# Designing a minibinder for Bacillus anthracis pXO2-32

The target, from the uncharacterized protein pXO2-32: CGGSSVPYKKDDTYKDSKDNFITITAENEWRVKGSQNSEANYKVESTEYKGDSHSVVAISVKEKINGSDPLLVVNDYHYYILSPRENGFSLTPIGTSHPNSAQWKEFQEGFKGANDKEEFLKKEVANVNKQNIFKKTN

The starting 64-residue minibinder: MTAKELLEALREAIEKVKNGKRVPQDLEAEFSNTILFGSSIDMTDEEKKEFRRLYKEFLAVLAA

The two are predicted to dock like this:
Amino acid sequence: CGGSSVPYKKDDTYKDSKDNFITITAENEWRVKGSQNSEANYKVESTEYKGDSHSVVAISVKEKINGSDPLLVVNDYHYYILSPRENGFSLTPIGTSHPNSAQWKEFQEGFKGANDKEEFLKKEVANVNKQNIFKKTN
Amino acid sequence: MTAKELLEALREAIEKVKNGKRVPQDLEAEFSNTILFGSSIDMTDEEKKEFRRLYKEFLAVLAA
Repeated sequence: CGGSSVPYKKDDTYKDSKDNFITITAENEWRVKGSQNSEANYKVESTEYKGDSHSVVAISVKEKINGSDPLLVVNDYHYYILSPRENGFSLTPIGTSHPNSAQWKEFQEGFKGANDKEEFLKKEVANVNKQNIFKKTN
Repeated sequence: MTAKELLEALREAIEKVKNGKRVPQDLEAEFSNTILFGSSIDMTDEEKKEFRRLYKEFLAVLAA
């Protein structure tokens, strides 16, 4: 079943086109190093919004390792669709992390009403232009 | 899109929420990626600090 929301093997490393590096450090935790010398531990939590292979995760900053980037704030979280790819995964943002967001409420209603949860998630991924594609580096 | 335009978009998003109006999905997605995975938009440290301040306000108005 699609219960796991994260890439699976501890110490595996992935990179996107913007030189963000993700290292899997625990079941629900990633070390993320950005291109501007920022580095932080992110918490990656599964949600109930899952299909066969696609799932929604809540990603938040757990702690800053290298704090030069003013944008990173601890406990600031966002919802993403985690999607498998042949040599990695992609992260597709759904929108604001706040539960009262109209975007999030519509996603929840659409998901709950969908006959095919996996297809619903795939359509949401296809409709968003802002995907982050991570490829395994090792 | 420039850093100035992104900041103005966030200010407008705050006003839209205050008035019960919808914020476009692509714009909310841009905010999330800017925060967690960086943006293709060059931002100074001062612009980043202002973005973070405004984003906290955005979350606060959503919570109201």

Everything said here about structures and binding comes from computational prediction, not measurement.

The binder's second helix lies across target strands bearing Tyr42, His78, Tyr80, Pro93 and Asn132. Its third helix meets target loops around Leu71 and His98. Each variant changes the current lead, which at first is the starting binder.

## p.Gln25Ser and p.Asn33Gly

Q: What comes of shortening two polar side chains with p.Gln25Ser and p.Asn33Gly?

A: Predicted binding is probably weaker, so the lead stays. Binder Gln25 hydrogen-bonds to target Gln103, and binder Asn33 to target Tyr80, Asn132 and the Lys130 backbone. The replacements keep none of these bonds, so either could contribute.

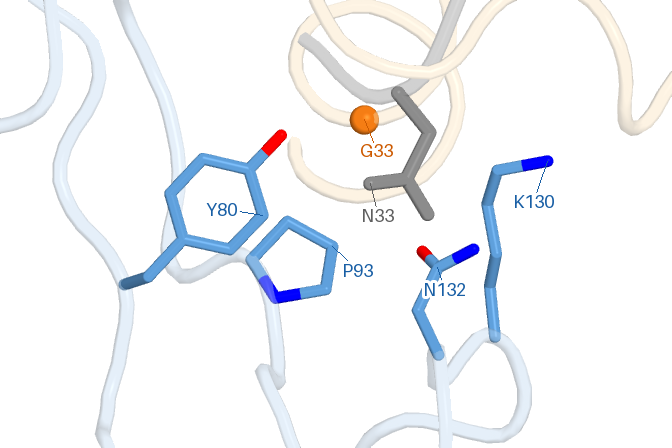
The p.Asn33Gly change, old side chain in gray and new in orange, with target Tyr80, Pro93, Lys130 and Asn132 in blue. The close-ups each come from a single predicted structure, whose polar contacts are dashed; the text follows the consensus of the predictions, so the two can differ.

## p.Asn33Gly and p.Lys56Ala

Q: What if p.Asn33Gly comes with p.Lys56Ala instead?

A: The predicted loss is large. Binder Gly33 only grazes target Tyr80 and Asn132. Since binder Lys56 has no stable contact to lose, the likelier cause is glycine, which removes asparagine's hydrogen bonds and tends to loosen helices.

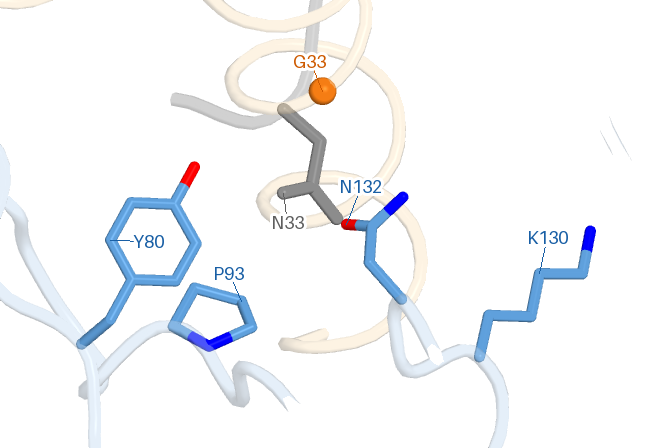
The p.Asn33Gly change beside target Tyr80, Pro93, Lys130 and Asn132.

## p.Asp26Asn, p.Glu28Gln and p.Asn33Gln

Q: How do p.Asp26Asn, p.Glu28Gln and p.Asn33Gln fare together?

A: This variant is expected to be a weaker binder. Binder Asn26 adds hydrogen bonds to target Asn129, and binder Gln28 keeps the bond to target Thr96's backbone. Binder Gln33 still reaches target Asn132 but trades Tyr80 and Pro93 for Lys18, suggesting that the amide's reach matters.

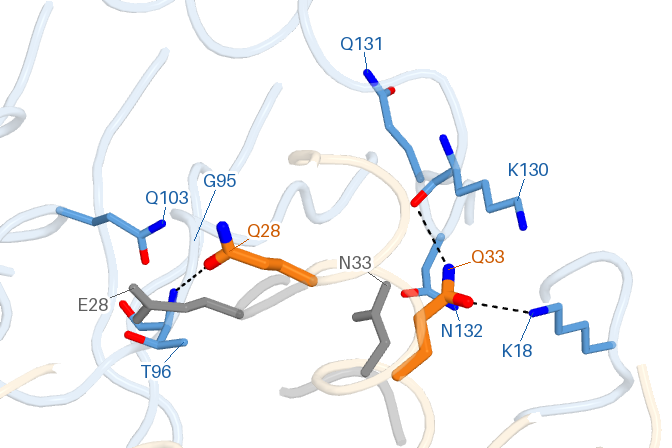
The p.Asn33Gln and p.Glu28Gln changes with target Lys18, Thr96, Lys130 and Asn132.

## p.Glu28Tyr, p.Ala29Trp and p.Thr34Trp

Q: What do the aromatic rings of p.Glu28Tyr, p.Ala29Trp and p.Thr34Trp bring?

A: They bring a predicted loss. Binder Tyr28 and Trp29 gain hydrogen bonds to target Ser97 and Asn132 respectively, while binder Trp34 meets target Pro70. However, the binder moves and its Ser32 loses contacts with target His78, perhaps displaced by the combined bulk.

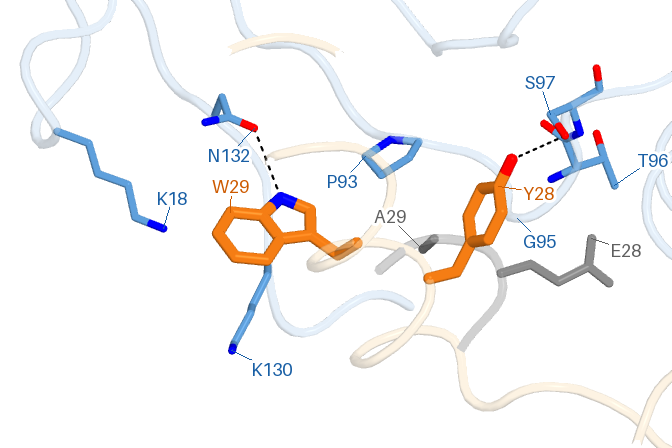
The p.Glu28Tyr and p.Ala29Trp changes with target Pro93, Ser97, Lys130 and Asn132.

## p.Gln25Arg and p.Ile41Thr

Q: Where do p.Gln25Arg and p.Ile41Thr take us?

A: Predicted binding is stronger, and this becomes the current lead. Binder Arg25 keeps glutamine's contacts with target Gln103 and Val128, and its longer side chain also rests against Gln103. Binder position 41 has no lasting contact before or after. Arginine is the more visible explanation, though neither change is tested alone.

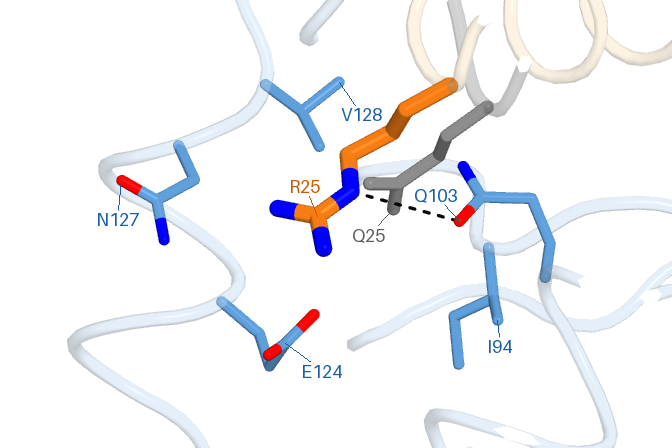
The p.Gln25Arg change with target Gln103, Glu124 and Val128.

## p.Arg25Gln and p.Asn33Met

Q: What follows from pairing p.Arg25Gln with p.Asn33Met?

A: We get a large predicted loss. Binder Gln25 lets go of target Gln103 and Val128. Binder Met33 fits against target Tyr80, Pro93 and Asn132 without asparagine's hydrogen bonds, so filling this space may not be enough.

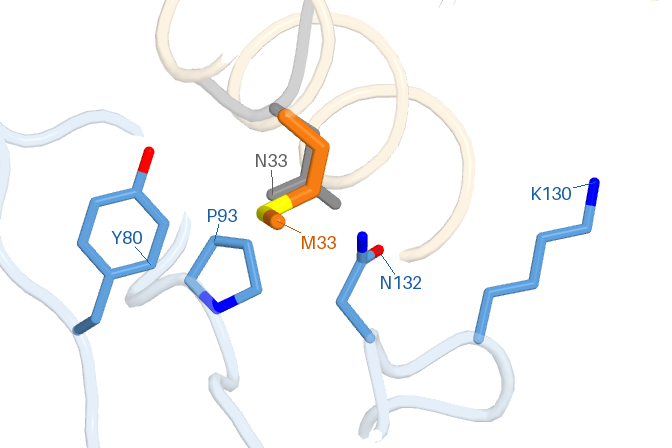
The p.Asn33Met change with target Tyr80, Pro93, Lys130 and Asn132.

## p.Lys16Met and p.Ile35Pro

Q: How does the binder respond to p.Lys16Met and p.Ile35Pro?

A: There is a slight predicted gain, and both changes join the current lead. Binder position 16 stays outside the interface, while Pro35 touches target His78 as isoleucine does. Nearby, binder Thr34 settles against target Leu71. Proline restricts the backbone and may adjust the helix's end, but its effect is not isolated.

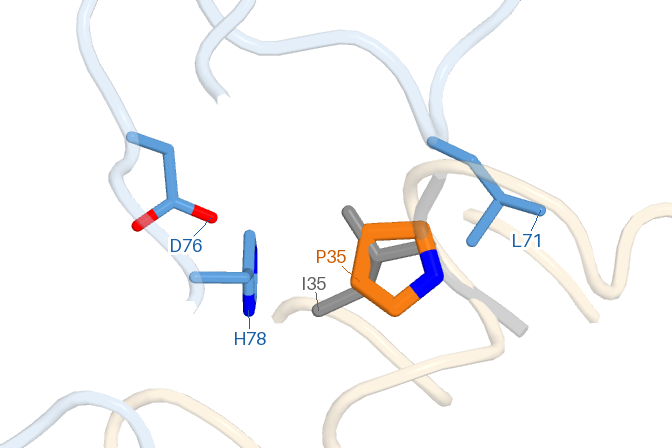
The p.Ile35Pro change with target Leu71, Asp76 and His78.

## p.Phe37His and p.Leu62Tyr

Q: What would you expect from p.Phe37His and p.Leu62Tyr?

A: Predicted binding is far weaker. The variant cannot be placed reliably, so its contacts are unknown. In the lead, binder Phe37 nestles among target Tyr42, Tyr80, Leu91 and Phe134, and binder Leu62 touches target Thr96. Polar histidine may suit that largely hydrophobic pocket poorly, though tyrosine could also contribute.

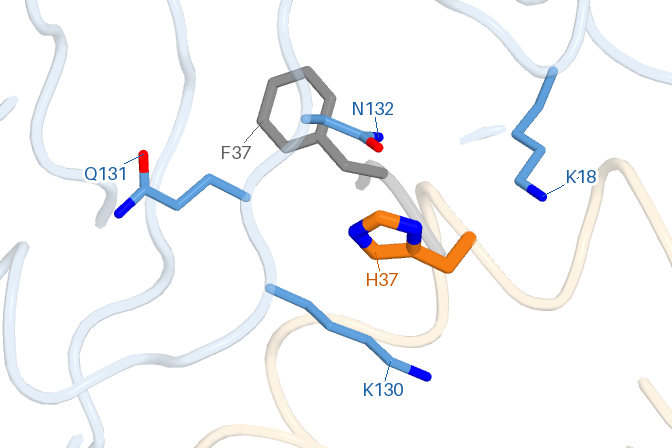
The p.Phe37His change, with the old binder overlaid on the new pose, near target Lys18, Lys130 and Asn132.

## p.Leu36Ile and p.Leu59Val

Q: What is the effect of p.Leu36Ile with p.Leu59Val?

A: Predicted binding is essentially unchanged, and the lead stays. Binder Ile36 keeps target Tyr42, Ile59 and His78 and adds Tyr80, while binder Phe37 loses target Tyr42. Binder Val59 still meets target His98. These small hydrophobic adjustments may balance out.

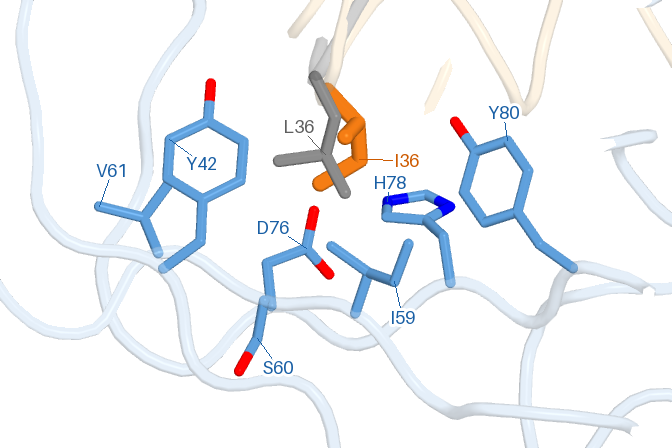
The p.Leu36Ile change with target Tyr42, Ile59, His78 and Tyr80.

## p.Asn33Leu and p.Arg52Met

Q: What happens when p.Asn33Leu and p.Arg52Met make two positions nonpolar?

A: A weaker binder is expected. Binder Leu33 preserves some packing but cannot hydrogen-bond to target Tyr80 or Asn132. Binder Met52 still touches target Leu71, yet lacks arginine's bond to that residue's backbone and its salt bridge to target Asp76. Either polar loss could matter.

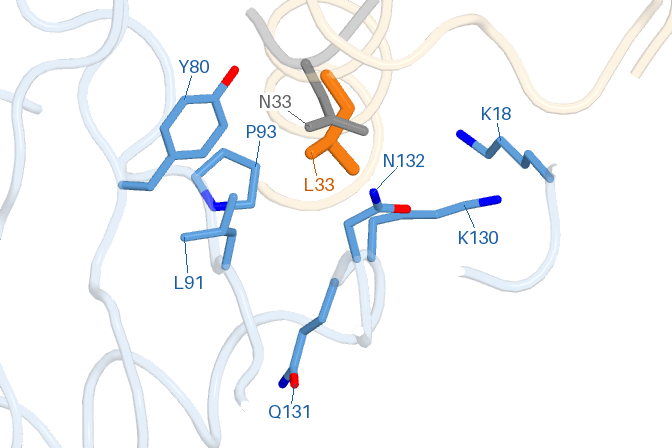
The p.Asn33Leu change with target Tyr80, Pro93, Lys130 and Asn132.

## p.Arg22Lys, p.Leu36Ile and p.Leu59Val

Q: What if p.Arg22Lys accompanies p.Leu36Ile and p.Leu59Val?

A: Predicted binding is slightly stronger, and all three enter the current lead. Binder Ile36 again adds target Tyr80, binder Val59 keeps target His98, and binder Phe37 now reaches target Ile22. Since the pair alone is neutral, binder Lys22 seems to tip the balance. Its own contacts do not explain why, as it gives up a salt bridge to target Glu106.

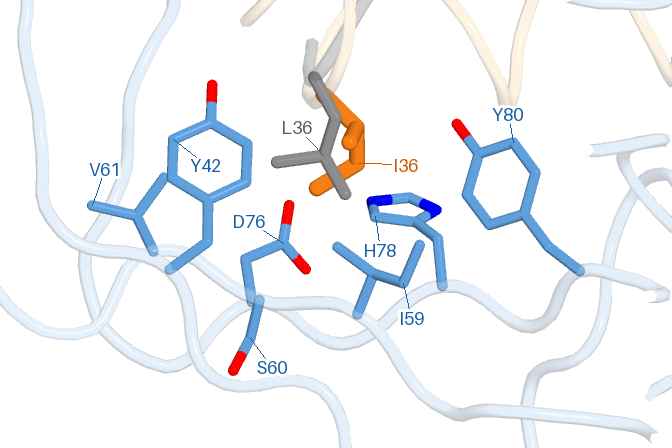
The p.Leu36Ile change among target Tyr42, Ile59, His78 and Tyr80.

## p.Glu28Thr and p.Phe37Leu

Q: How do the smaller side chains of p.Glu28Thr and p.Phe37Leu compare?

A: The result is a predicted loss. Binder Thr28 touches target Gln103 without glutamate's hydrogen bond. Binder Leu37 retains target Asn132 and Phe134 but loses Ile22, Tyr80 and Leu91, suggesting that leucine underfills the pocket.

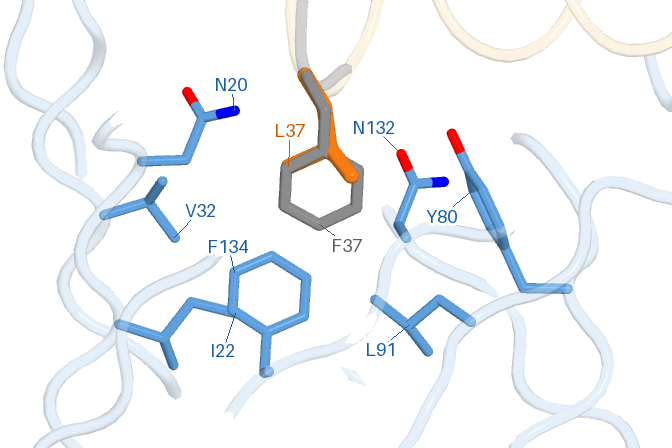
The p.Phe37Leu change with target Ile22, Tyr80, Leu91 and Phe134.

## p.Lys48Leu and p.Val59Ser

Q: What do p.Lys48Leu and p.Val59Ser do?

A: Predicted binding holds about level, and neither is kept. Binder Leu48 loses lysine's salt bridge to target Asp69 and its packing against Pro70 and Leu71, while binder Ser59 maintains contact with target His98. The binder repositions, and new contacts elsewhere may compensate.

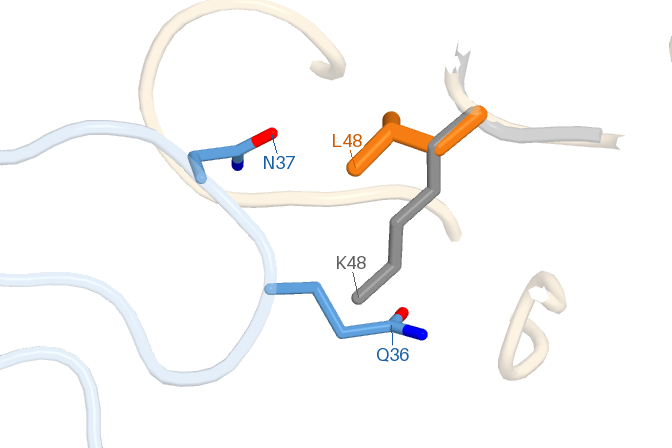
The p.Lys48Leu change, with the old binder overlaid on the new pose, near target Gln36 and Asn37.

## p.Asp26Tyr, p.Ser32Tyr and p.Pro35Phe

Q: How does the second helix take p.Asp26Tyr, p.Ser32Tyr and p.Pro35Phe?

A: This is expected to be a much weaker binder. Binder Tyr32 spreads across target His78, Tyr80 and Pro93, but binder Tyr26 loses the bonds to target Asn129, and binder Phe35 leaves target His78 for Leu71. The whole binder shifts, so the rings may gain contacts at the expense of overall fit.

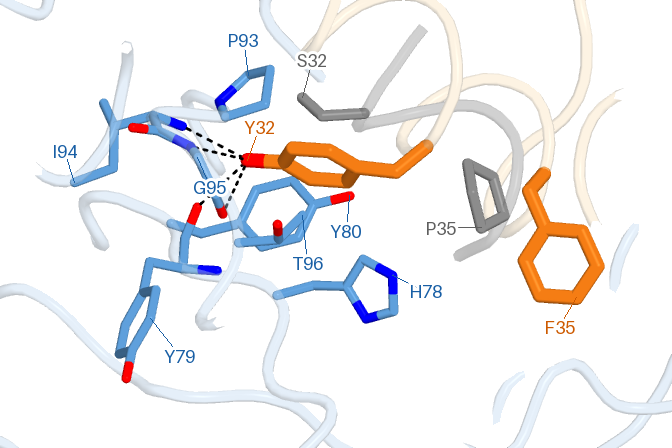
The p.Ser32Tyr and p.Pro35Phe changes with target His78, Tyr80, Pro93 and Gly95.

## p.Pro35Ile and p.Val59Leu

Q: What happens when p.Pro35Ile and p.Val59Leu restore two starting residues?

A: Predicted binding is weaker. Binder Ile35 still meets target His78, while binder Leu59 moves from target His98 to Thr96. Farther off, binder Asp26 loses its hold on target Asn129, hinting at an indirect effect of one or both changes.

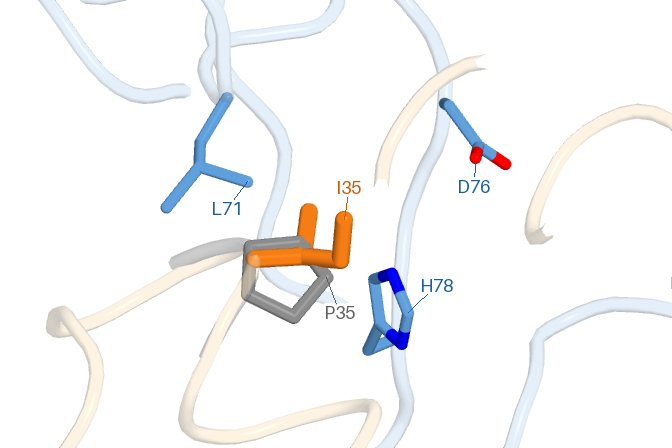
The p.Pro35Ile change with target Leu71, Asp76 and His78.

## p.Glu30Ser, p.Gly38Leu and p.Arg52Lys

Q: What is your forecast for p.Glu30Ser, p.Gly38Leu and p.Arg52Lys?

A: A large predicted loss follows, with no dependable arrangement of the complex to inspect. In the lead, binder Glu30 and Arg52 form salt bridges with target Lys130 and Asp76 respectively, and binder Gly38 skims target Leu71. Disturbed charge pairs or a crowded loop are plausible causes.

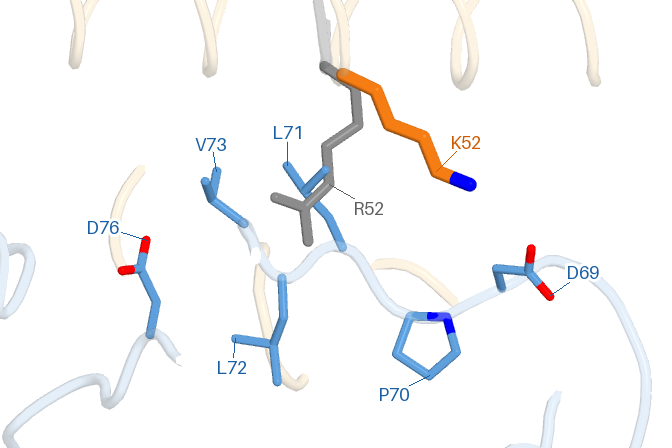
The p.Arg52Lys change with target Leu71, Val73 and Asp76.

## p.Val23Tyr, p.Ala29Asn and p.Lys49Tyr

Q: Where do p.Val23Tyr, p.Ala29Asn and p.Lys49Tyr leave the design?

A: It is expected to be a weaker binder. Binder Tyr23 and Asn29 add hydrogen bonds to target Gln103 and the Gly95 backbone respectively, and binder Tyr49 keeps target Pro70. But binder Arg25 and Asp26 lose contacts with target Val128 and Asn129, which may outweigh the additions.

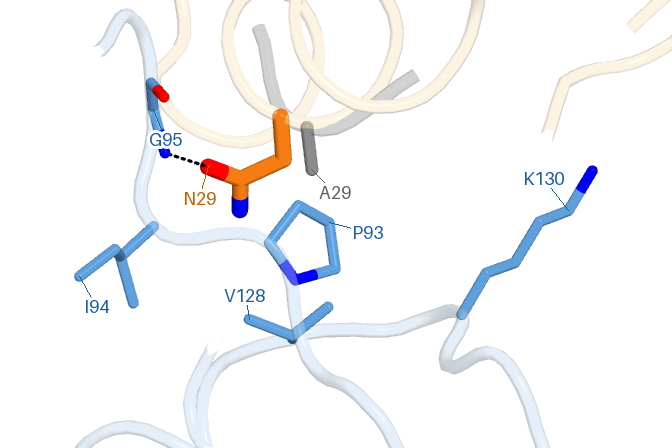
The p.Ala29Asn change with target Pro93, Gly95 and Val128.

## p.Thr34Tyr and p.Ile36Thr

Q: What results from p.Thr34Tyr with p.Ile36Thr?

A: The pair gives a predicted loss. Binder Tyr34 stays against target Leu71. Binder Thr36 hydrogen-bonds to target Tyr80 but no longer reaches target Ile59, so a small polar residue may be a poor exchange for hydrophobic bulk here.

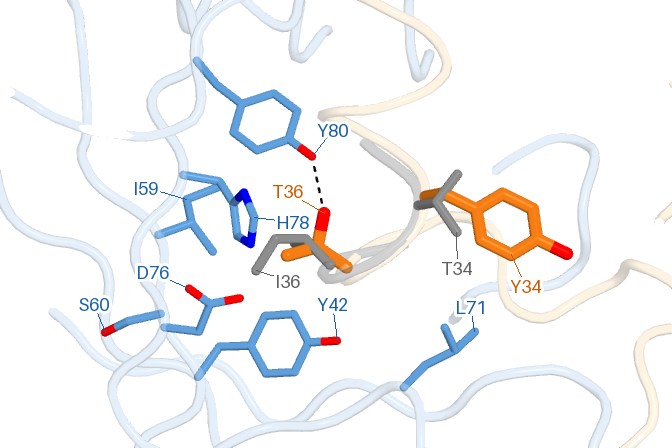
The p.Ile36Thr and p.Thr34Tyr changes with target Tyr42, Ile59, Leu71 and Tyr80.

## What this target wants

The best design carries p.Lys16Met, p.Arg22Lys, p.Gln25Arg, p.Ile35Pro, p.Leu36Ile, p.Ile41Thr and p.Leu59Val, and its predicted binding is far stronger than the starting binder's.

Its sequence: MTAKELLEALREAIEMVKNGKKVPRDLEAEFSNTPIFGSSTDMTDEEKKEFRRLYKEFVAVLAA

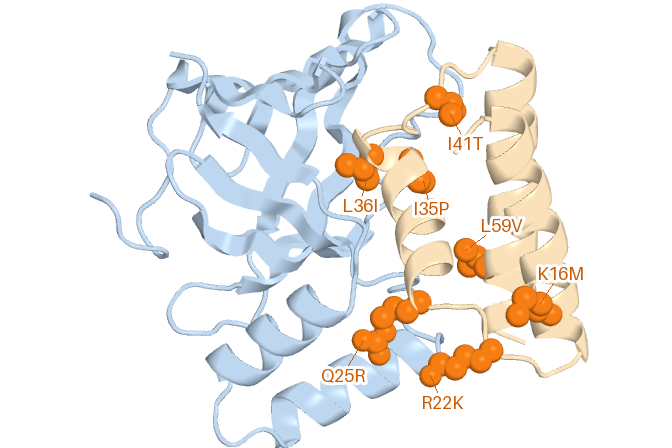
The final complex, with the target in pale blue, the binder in pale orange and side chains that differ from the start as orange spheres.

Because the changes come in groups, preferences at single positions are inferences. The predictions favor a second helix with Phe37 filling the pocket by target Leu91 and Phe134, isoleucine or leucine at binder position 36 against target Tyr42 and Ile59, and binder Asn33 bridging target Tyr80 and Asn132. Every variant replacing that asparagine shows a predicted loss, in one case only a probable one.

Around this core, they favor binder Arg25, Glu30 and Arg52 opposite target Glu124, Lys130 and Asp76 respectively, along with binder Asp26 bonded to target Asn129 and proline at binder position 35. Binder positions 48 and 59 appear more tolerant.

The predictions argue against smaller or more polar residues at binder positions 36 and 37, against trading well-placed polar bonds for packing alone, and against loading the second helix with several new aromatic rings, even when they add contacts.